How does a small helical protein hold on to a surface of strands and loops, where charged side chains lie among small polar residues and exposed backbone? That is the problem posed by this site on an LTD domain-containing protein, and the candidate is a 68-residue minibinder.

Target sequence: MTIAVGGSLVAAAPAQAAPAVMITKVYYDSPGSDKGSNSSLNAEYVRLTNKRSTVINLKGWYVRDKAGYTYKFTSDYRVGAGTSIIIHTGKGTNRGTQRYWGRSWYVWNNTGDTAYLRNSSGSLVDSCTWRSRGSGYTYC

Starting binder: DDDDDDEESAELMAEMVEIMSKFSDAELLRNLAFYRRMAARNPAGMSREQRYALSLLERMLRKRGVAV

Co-folded model of the target and the binder:
Amino acid sequence: MTIAVGGSLVAAAPAQAAPAVMITKVYYDSPGSDKGSNSSLNAEYVRLTNKRSTVINLKGWYVRDKAGYTYKFTSDYRVGAGTSIIIHTGKGTNRGTQRYWGRSWYVWNNTGDTAYLRNSSGSLVDSCTWRSRGSGYTYC
Amino acid sequence: DDDDDDEESAELMAEMVEIMSKFSDAELLRNLAFYRRMAARNPAGMSREQRYALSLLERMLRKRGVAV
Repeated sequence: MTIAVGGSLVAAAPAQAAPAVMITKVYYDSPGSDKGSNSSLNAEYVRLTNKRSTVINLKGWYVRDKAGYTYKFTSDYRVGAGTSIIIHTGKGTNRGTQRYWGRSWYVWNNTGDTAYLRNSSGSLVDSCTWRSRGSGYTYC
Repeated sequence: DDDDDDEESAELMAEMVEIMSKFSDAELLRNLAFYRRMAARNPAGMSREQRYALSLLERMLRKRGVAV
């Protein structure tokens, strides 16, 4: 990825109306043949990125699939500007930017699904949809 | 497996640079204060990306002539 530093037209400078947090990647098809193992469940994940210049507290925010399976940030969790966090499907101990849903089975359907990100008021902040198997992950 | 982690980590760090490059000095300073508090409270709990953010903010502010 090439970073375009100082190459922009001043008149094109964007307003700061971008969503606070965006879904930037979903890894929906864990590699390998060890179906159902915790390692395989944790290779499935959704990535959220704080696109704003402010620290954002995700308490009360949640990620949900089309079927209604929900990962909710139930306590204070502050994410600095430009930082991404990873929500793994399986079990693990939350540490730093690594979060764990704690599921015993996969959430994200390999052949198509939508990840929804909603804030603490339930308002949709972002979504990411894939409609075919593809490479097993998608950038959003 | 650690090679794959390095490639993903580099991607996240490059994205962070792109995002932060658009911030004002005041915005960078506020984020620096946030990461300094995090580092002071629980440095072992910081991810590689969070430690990178702290270093990046200091470097960017110094290049802009802001005391940090």

Nothing here is measured: every structure and every effect on binding is computed. Each step makes one mutation in the parent, the best binder so far, and is judged against it.

## Step 1: F23->K

Problem: Is there any predicted binding benefit from F23->K?

Solution: None; it is a large predicted liability. In the parent, this loop phenylalanine rests against target R52, S53 and A81. With lysine, the model finds no reliable way to dock the binder. A flexible cation is probably a poor substitute for a nonpolar ring beside target K51 and R52. The parent stays.

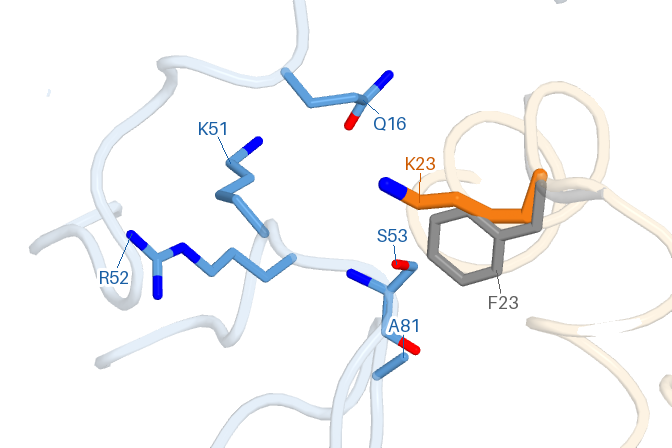
F23->K, laid onto the parent's pose near target K51, R52, S53 and A81, with the old side chain gray, the new one orange and target residues blue. The close-ups each come from a single predicted structure, whose polar contacts are dashed; the text goes by what most predictions agree on, which may be fewer bonds.

## Step 2: S47->Y

Problem: With S47->Y, is modelled binding tightened or loosened?

Solution: Tightened, by the look of the prediction. The binder's loop serine touches and hydrogen-bonds to target T97, whereas tyrosine lies against target R95 and Q98. A broad ring against these long side chains plausibly offers more than the small hydroxyl contact it replaces. This variant becomes the parent.

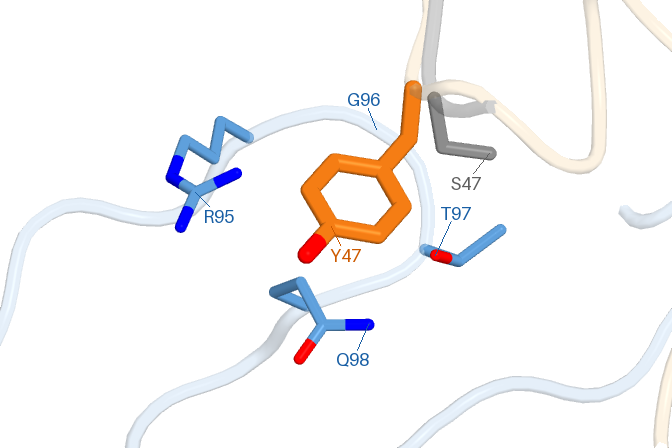
S47->Y beside target R95, G96, T97 and Q98.

## Step 3: M16->F

Problem: Is predicted binding impaired by M16->F?

Solution: Yes, it is impaired. Either side chain, on helix 1, meets target G82. Elsewhere, binder M20 gains contact with target A81 and binder E49 hydrogen-bonds to target T97, but binder F23, Y35 and Y47 lose touch with target A81, G80 and Q98, respectively. The rigid ring may disturb its neighbours' fit, so methionine is kept.

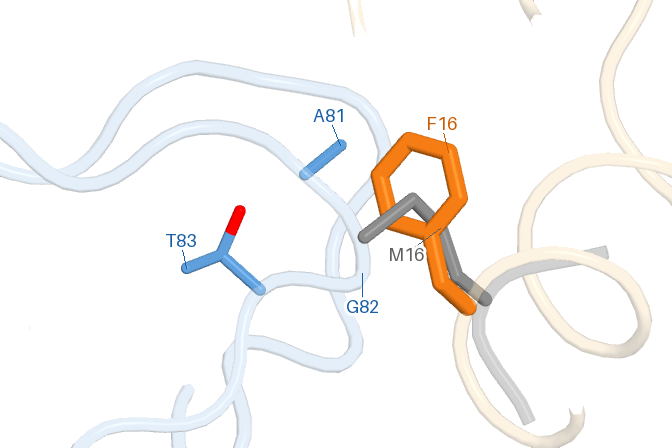
M16->F beside target A81, G82 and T83.

## Step 4: E15->Q

Problem: Does E15->Q make the binder stick better in the model?

Solution: No, predicted binding stays roughly where it was. This helix 1 glutamate forms a salt bridge with target K51; glutamine instead hydrogen-bonds to target T49 and S84. The neutral bonds seem to offset the lost charge pair. The parent keeps E15.

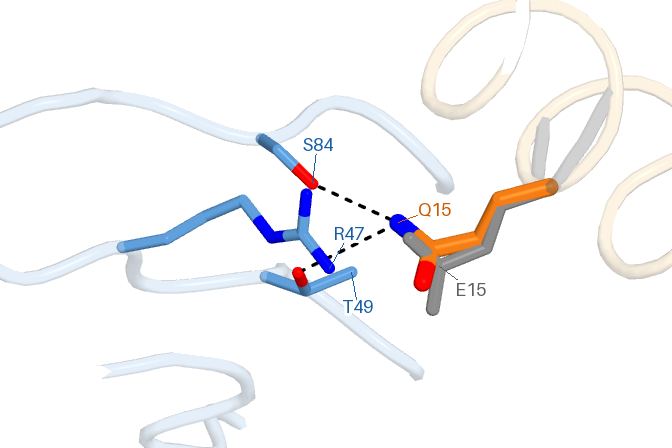
E15->Q near target R47, T49 and S84, with the old binder laid onto the new pose.

## Step 5: F34->Y

Problem: Does the F34->Y variant gain or lose predicted affinity?

Solution: It gains predicted affinity. On helix 2, phenylalanine touches target V55, R78 and G80, while tyrosine retains only V55. Binder E15, I19 and E49 pick up packing against target T49, K51 and T97, respectively. Binder N31 loses its bond to the target A81 backbone, and binder Y35 its hold on target G80 and T83. These mixed changes do not clearly explain the gain. Y34 is carried forward.

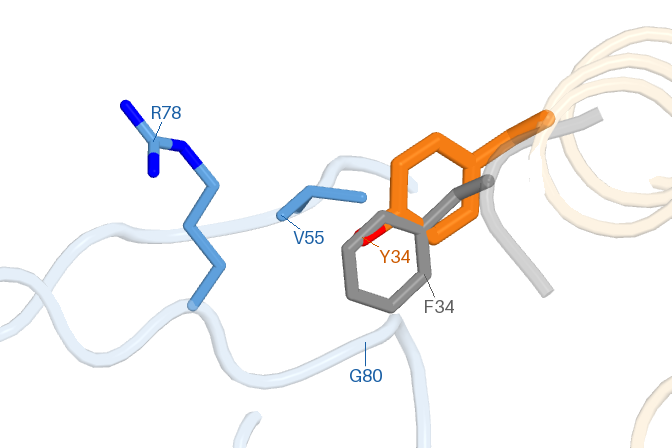
F34->Y beside target V55, R78 and G80.

## Step 6: Y47->A

Problem: Does the model show any benefit from Y47->A?

Solution: No, it is a predicted liability. In the current parent, the loop tyrosine covers target R95 and G96, but alanine only grazes G96. Together with the earlier serine, this suggests that a small side chain cannot reach enough of the target loop. Tyrosine remains.

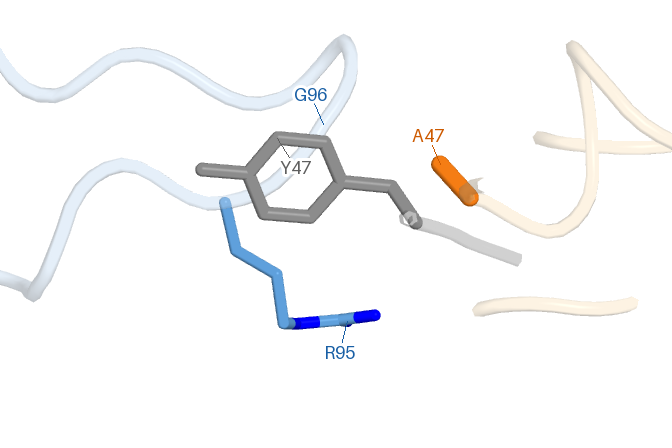
Y47->A beside target R95 and G96.

## Step 7: F23->Q

Problem: Does F23->Q tighten or loosen the computed binding?

Solution: It loosens it greatly, going by the prediction. Glutamine still reaches target S53 but gives up the ring's contacts with target R52 and A81. Since glutamine is neutral, positive charge is evidently not the only way to spoil this position; lost nonpolar surface probably matters too. The parent is unchanged.

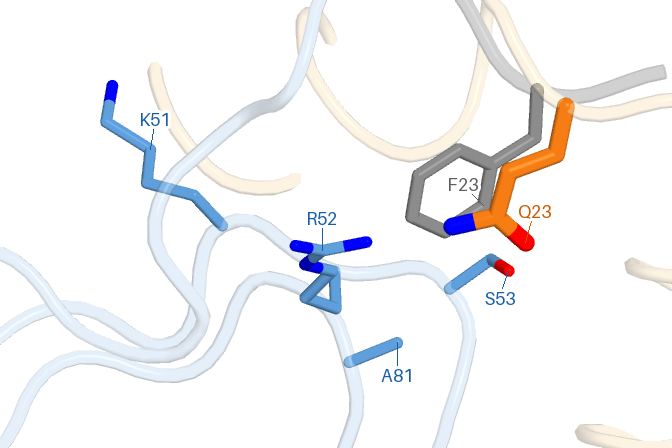
F23->Q near target K51, R52, S53 and A81.

## Step 8: F23->S

Problem: Is binding expected to suffer with F23->S?

Solution: Yes, the model has it impaired. Serine hardly reaches target S53, leaves target R52 and A81 uncovered, and the binder shifts. Binder N31 and Y34 gain bonds to the backbone of target A81 and R78, but binder E11 loses its salt bridge to target K25, and binder Y47 leaves target R95 and G96. The ring appears to help position the whole binder, and it is kept.

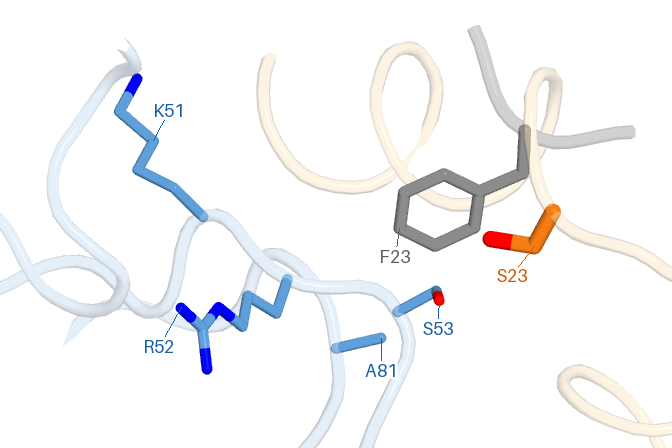
F23->S near target K51, R52, S53 and A81.

## Step 9: F23->H

Problem: Would F23->H help the binder stick, according to the model?

Solution: No, it makes predicted binding worse. Histidine offers a flat ring in this loop, yet it touches only target S53 and misses R52 and A81. It is likely too small and polar to stand in for phenylalanine, which stays.

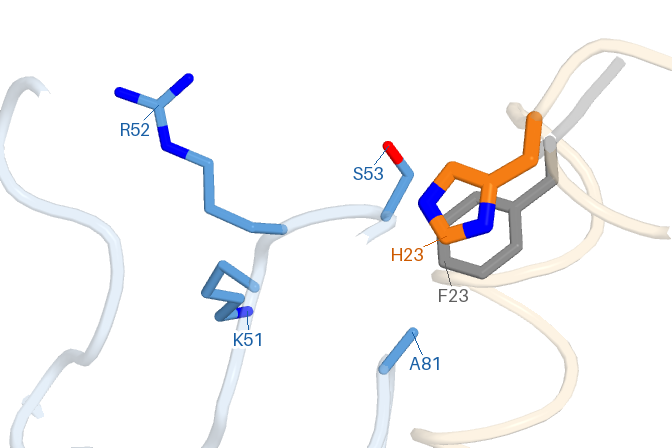
F23->H near target K51, R52, S53 and A81.

## Step 10: Y35->N

Problem: Is computed affinity gained or lost with Y35->N?

Solution: Computed affinity is lost. This helix 2 tyrosine only brushes target G80, A81 and T83, and asparagine makes no lasting contact. Such light contacts hardly explain the loss. The ring may also support the binder's own fold, where asparagine is a poor helix former. Y35 is retained.

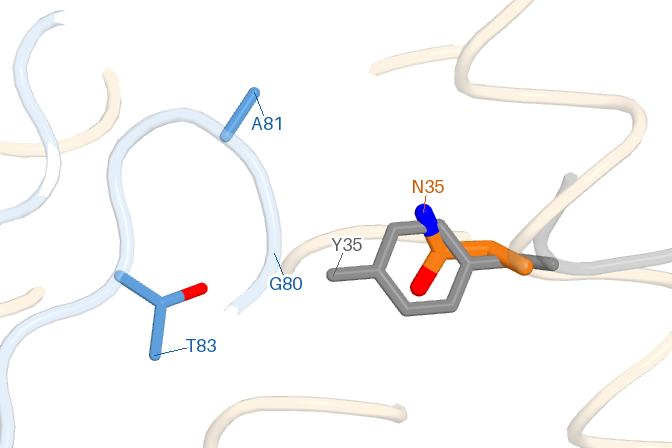
Y35->N near target G80, A81 and T83.

## Step 11: E15->R

Problem: Does E15->R bring any predicted benefit?

Solution: None; the model counts it a liability. In this parent, the helix 1 glutamate pairs with target R47 and K51, touches T49 and hydrogen-bonds to S84. Arginine keeps the T49 contact but brings positive charge close to both target cations. Repulsion is the likely cost, which fits the earlier tolerance of neutral glutamine. The parent stands.

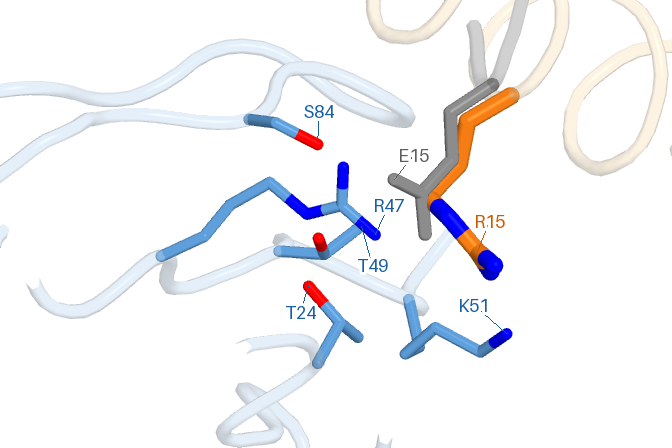
E15->R among target T24, R47, T49, K51 and S84.

## Step 12: F23->R

Problem: With F23->R, is the predicted grip tighter or looser?

Solution: Much looser, as modelled. Arginine touches target S53 and hydrogen-bonds to the target K51 backbone, and binder Y35 gains a bond to target T83. However, the packing on target R52 and A81 disappears. As with lysine and glutamine, a long polar chain seems especially ill suited here. F23 stays.

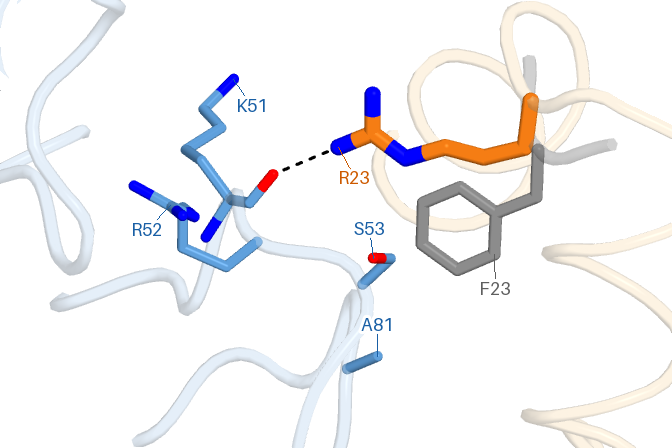
F23->R near target K51, R52, S53 and A81.

## Step 13: M16->H

Problem: Does M16->H impair binding in the model?

Solution: Yes, predicted binding is weaker. Histidine keeps methionine's contacts with target G82 and T83 and adds a hydrogen bond to the target A81 backbone, while binder E15 loses touch with target T49. Both rings tried at this helix position fare worse, hinting that methionine's flexibility suits the close approach to the target. It is kept.

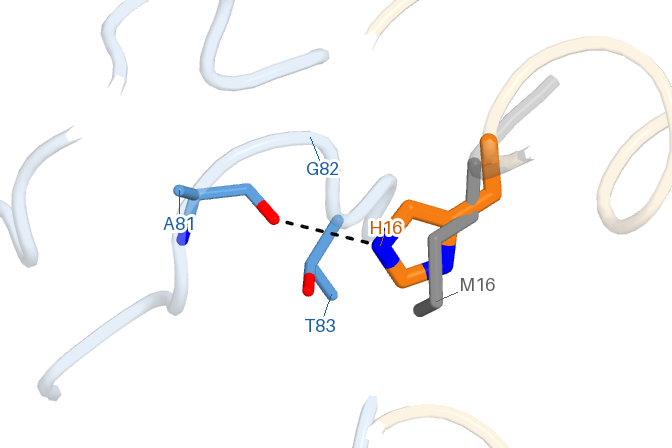
M16->H beside target A81, G82 and T83.

## Step 14: F23->Y

Problem: Is the binder predicted to stick better with F23->Y?

Solution: No, it is predicted to bind less well. Tyrosine still lies against target S53 and A81, but trades packing on target R52 for a hydrogen bond to its backbone. Even one added hydroxyl appears to compromise the fit of the ring. The parent keeps phenylalanine.

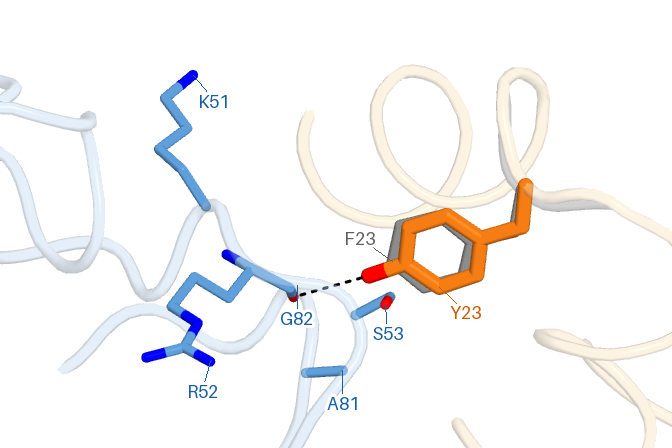
F23->Y near target K51, R52, S53, A81 and G82.

## Step 15: Y47->F

Problem: Does Y47->F gain or lose affinity in the model?

Solution: Neither; predicted affinity is about the same. Both rings rest on target R95 and G96. Given the poorer results with serine and alanine, this loop position seems to need the ring rather than its hydroxyl. The parent retains tyrosine.

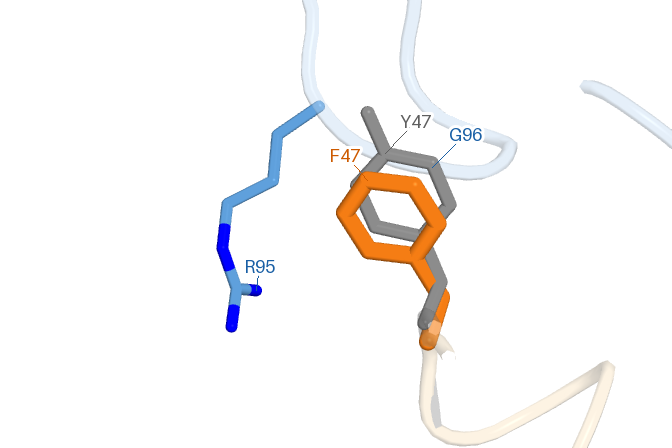
Y47->F beside target R95 and G96.

## Step 16: E27->D

Problem: Any computed benefit from E27->D?

Solution: No predicted benefit, and no harm. From helix 2, either acid touches and hydrogen-bonds to target S53. The shorter side chain apparently still brings its carboxylate within reach. E27 stays.

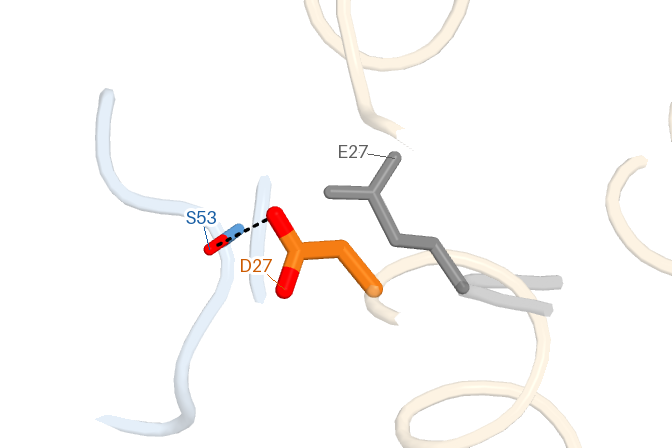
E27->D beside target S53.

## Step 17: D4->I

Problem: Is modelled binding tightened or loosened by D4->I?

Solution: Tightened, the prediction suggests. Aspartate in the binder's acidic N-terminal tail has no stable partner, whereas isoleucine settles against target I86 and Q98. Binder D2 and the D3 backbone now hydrogen-bond to target Q98, and D3 touches target H88, although binder Y47 loses target R95. A nonpolar anchor probably pins the tail down and extends the interface. This variant becomes the parent.

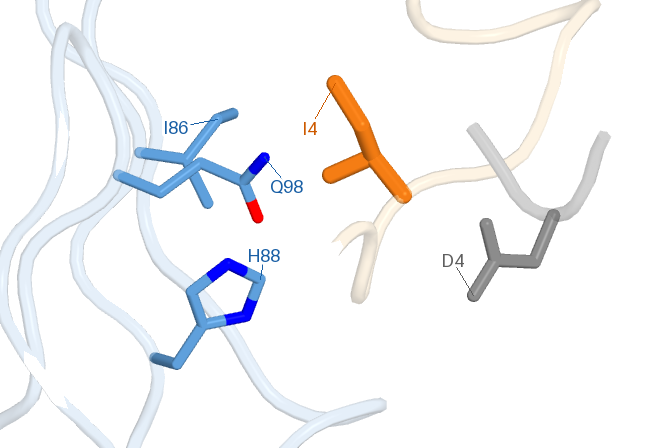
D4->I near target I86, H88 and Q98, with the old binder laid onto the new pose.

## Step 18: E49->K

Problem: Is predicted binding impaired by E49->K?

Solution: Yes, severely. The helix 3 glutamate touches and hydrogen-bonds to target T97, and lysine keeps only the touch. The tail also loses its hydrogen bonds to target Q98 and its contact with H88, though binder D3 now packs against Q98 and binder L12 against target S84. The lost bonds, and perhaps added positive charge facing a basic surface, may account for the drop. The parent keeps E49.

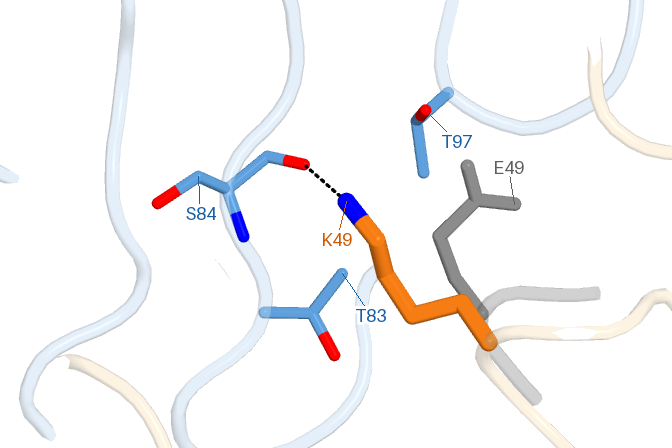
E49->K near target T83, S84 and T97.

## The resulting binder

The best design overall comes from step 17 and combines S47->Y, F34->Y and D4->I. It is predicted to bind far better than the starting binder, with a confidently modelled interface.

Final binder: DDDIDDEESAELMAEMVEIMSKFSDAELLRNLAYYRRMAARNPAGMYREQRYALSLLERMLRKRGVAV

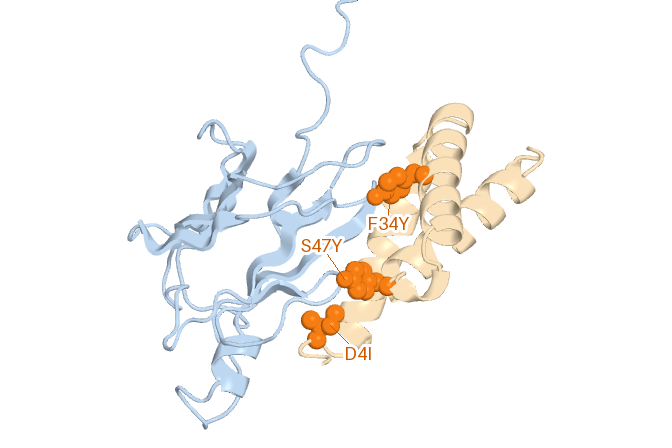
The final complex, with the target pale blue, the binder pale orange and side chains that differ from the start as orange spheres.

## What this target wants

The predictions favor acids on helix 1 facing the target's cations. Binder E8 and E11 pair with target K25 and R47, and binder E15 with target R47 and K51. Only position 15 is tested among these, and it tolerates glutamine. Binder L12 and I19 supply nonpolar contact alongside, and N31 bonds to the target S53 backbone, all likewise untested.

They also favor phenylalanine at binder position 23, against target R52, S53 and A81, over every replacement tried. The other preferred binder residues are methionine at 16 over target G82 and T83, isoleucine at 4 against target I86, either tyrosine or phenylalanine at 47 by target G96, and tyrosine at 34 and 35. Glutamate at binder position 49 serves target T97, and either acid at 27 serves target S53.

In the binder, the predictions argue against positive charge at 15, 23 or 49, rings at 16, and smaller side chains at 35 or 47. They also discourage trading nonpolar packing at 23 for a hydrogen bond.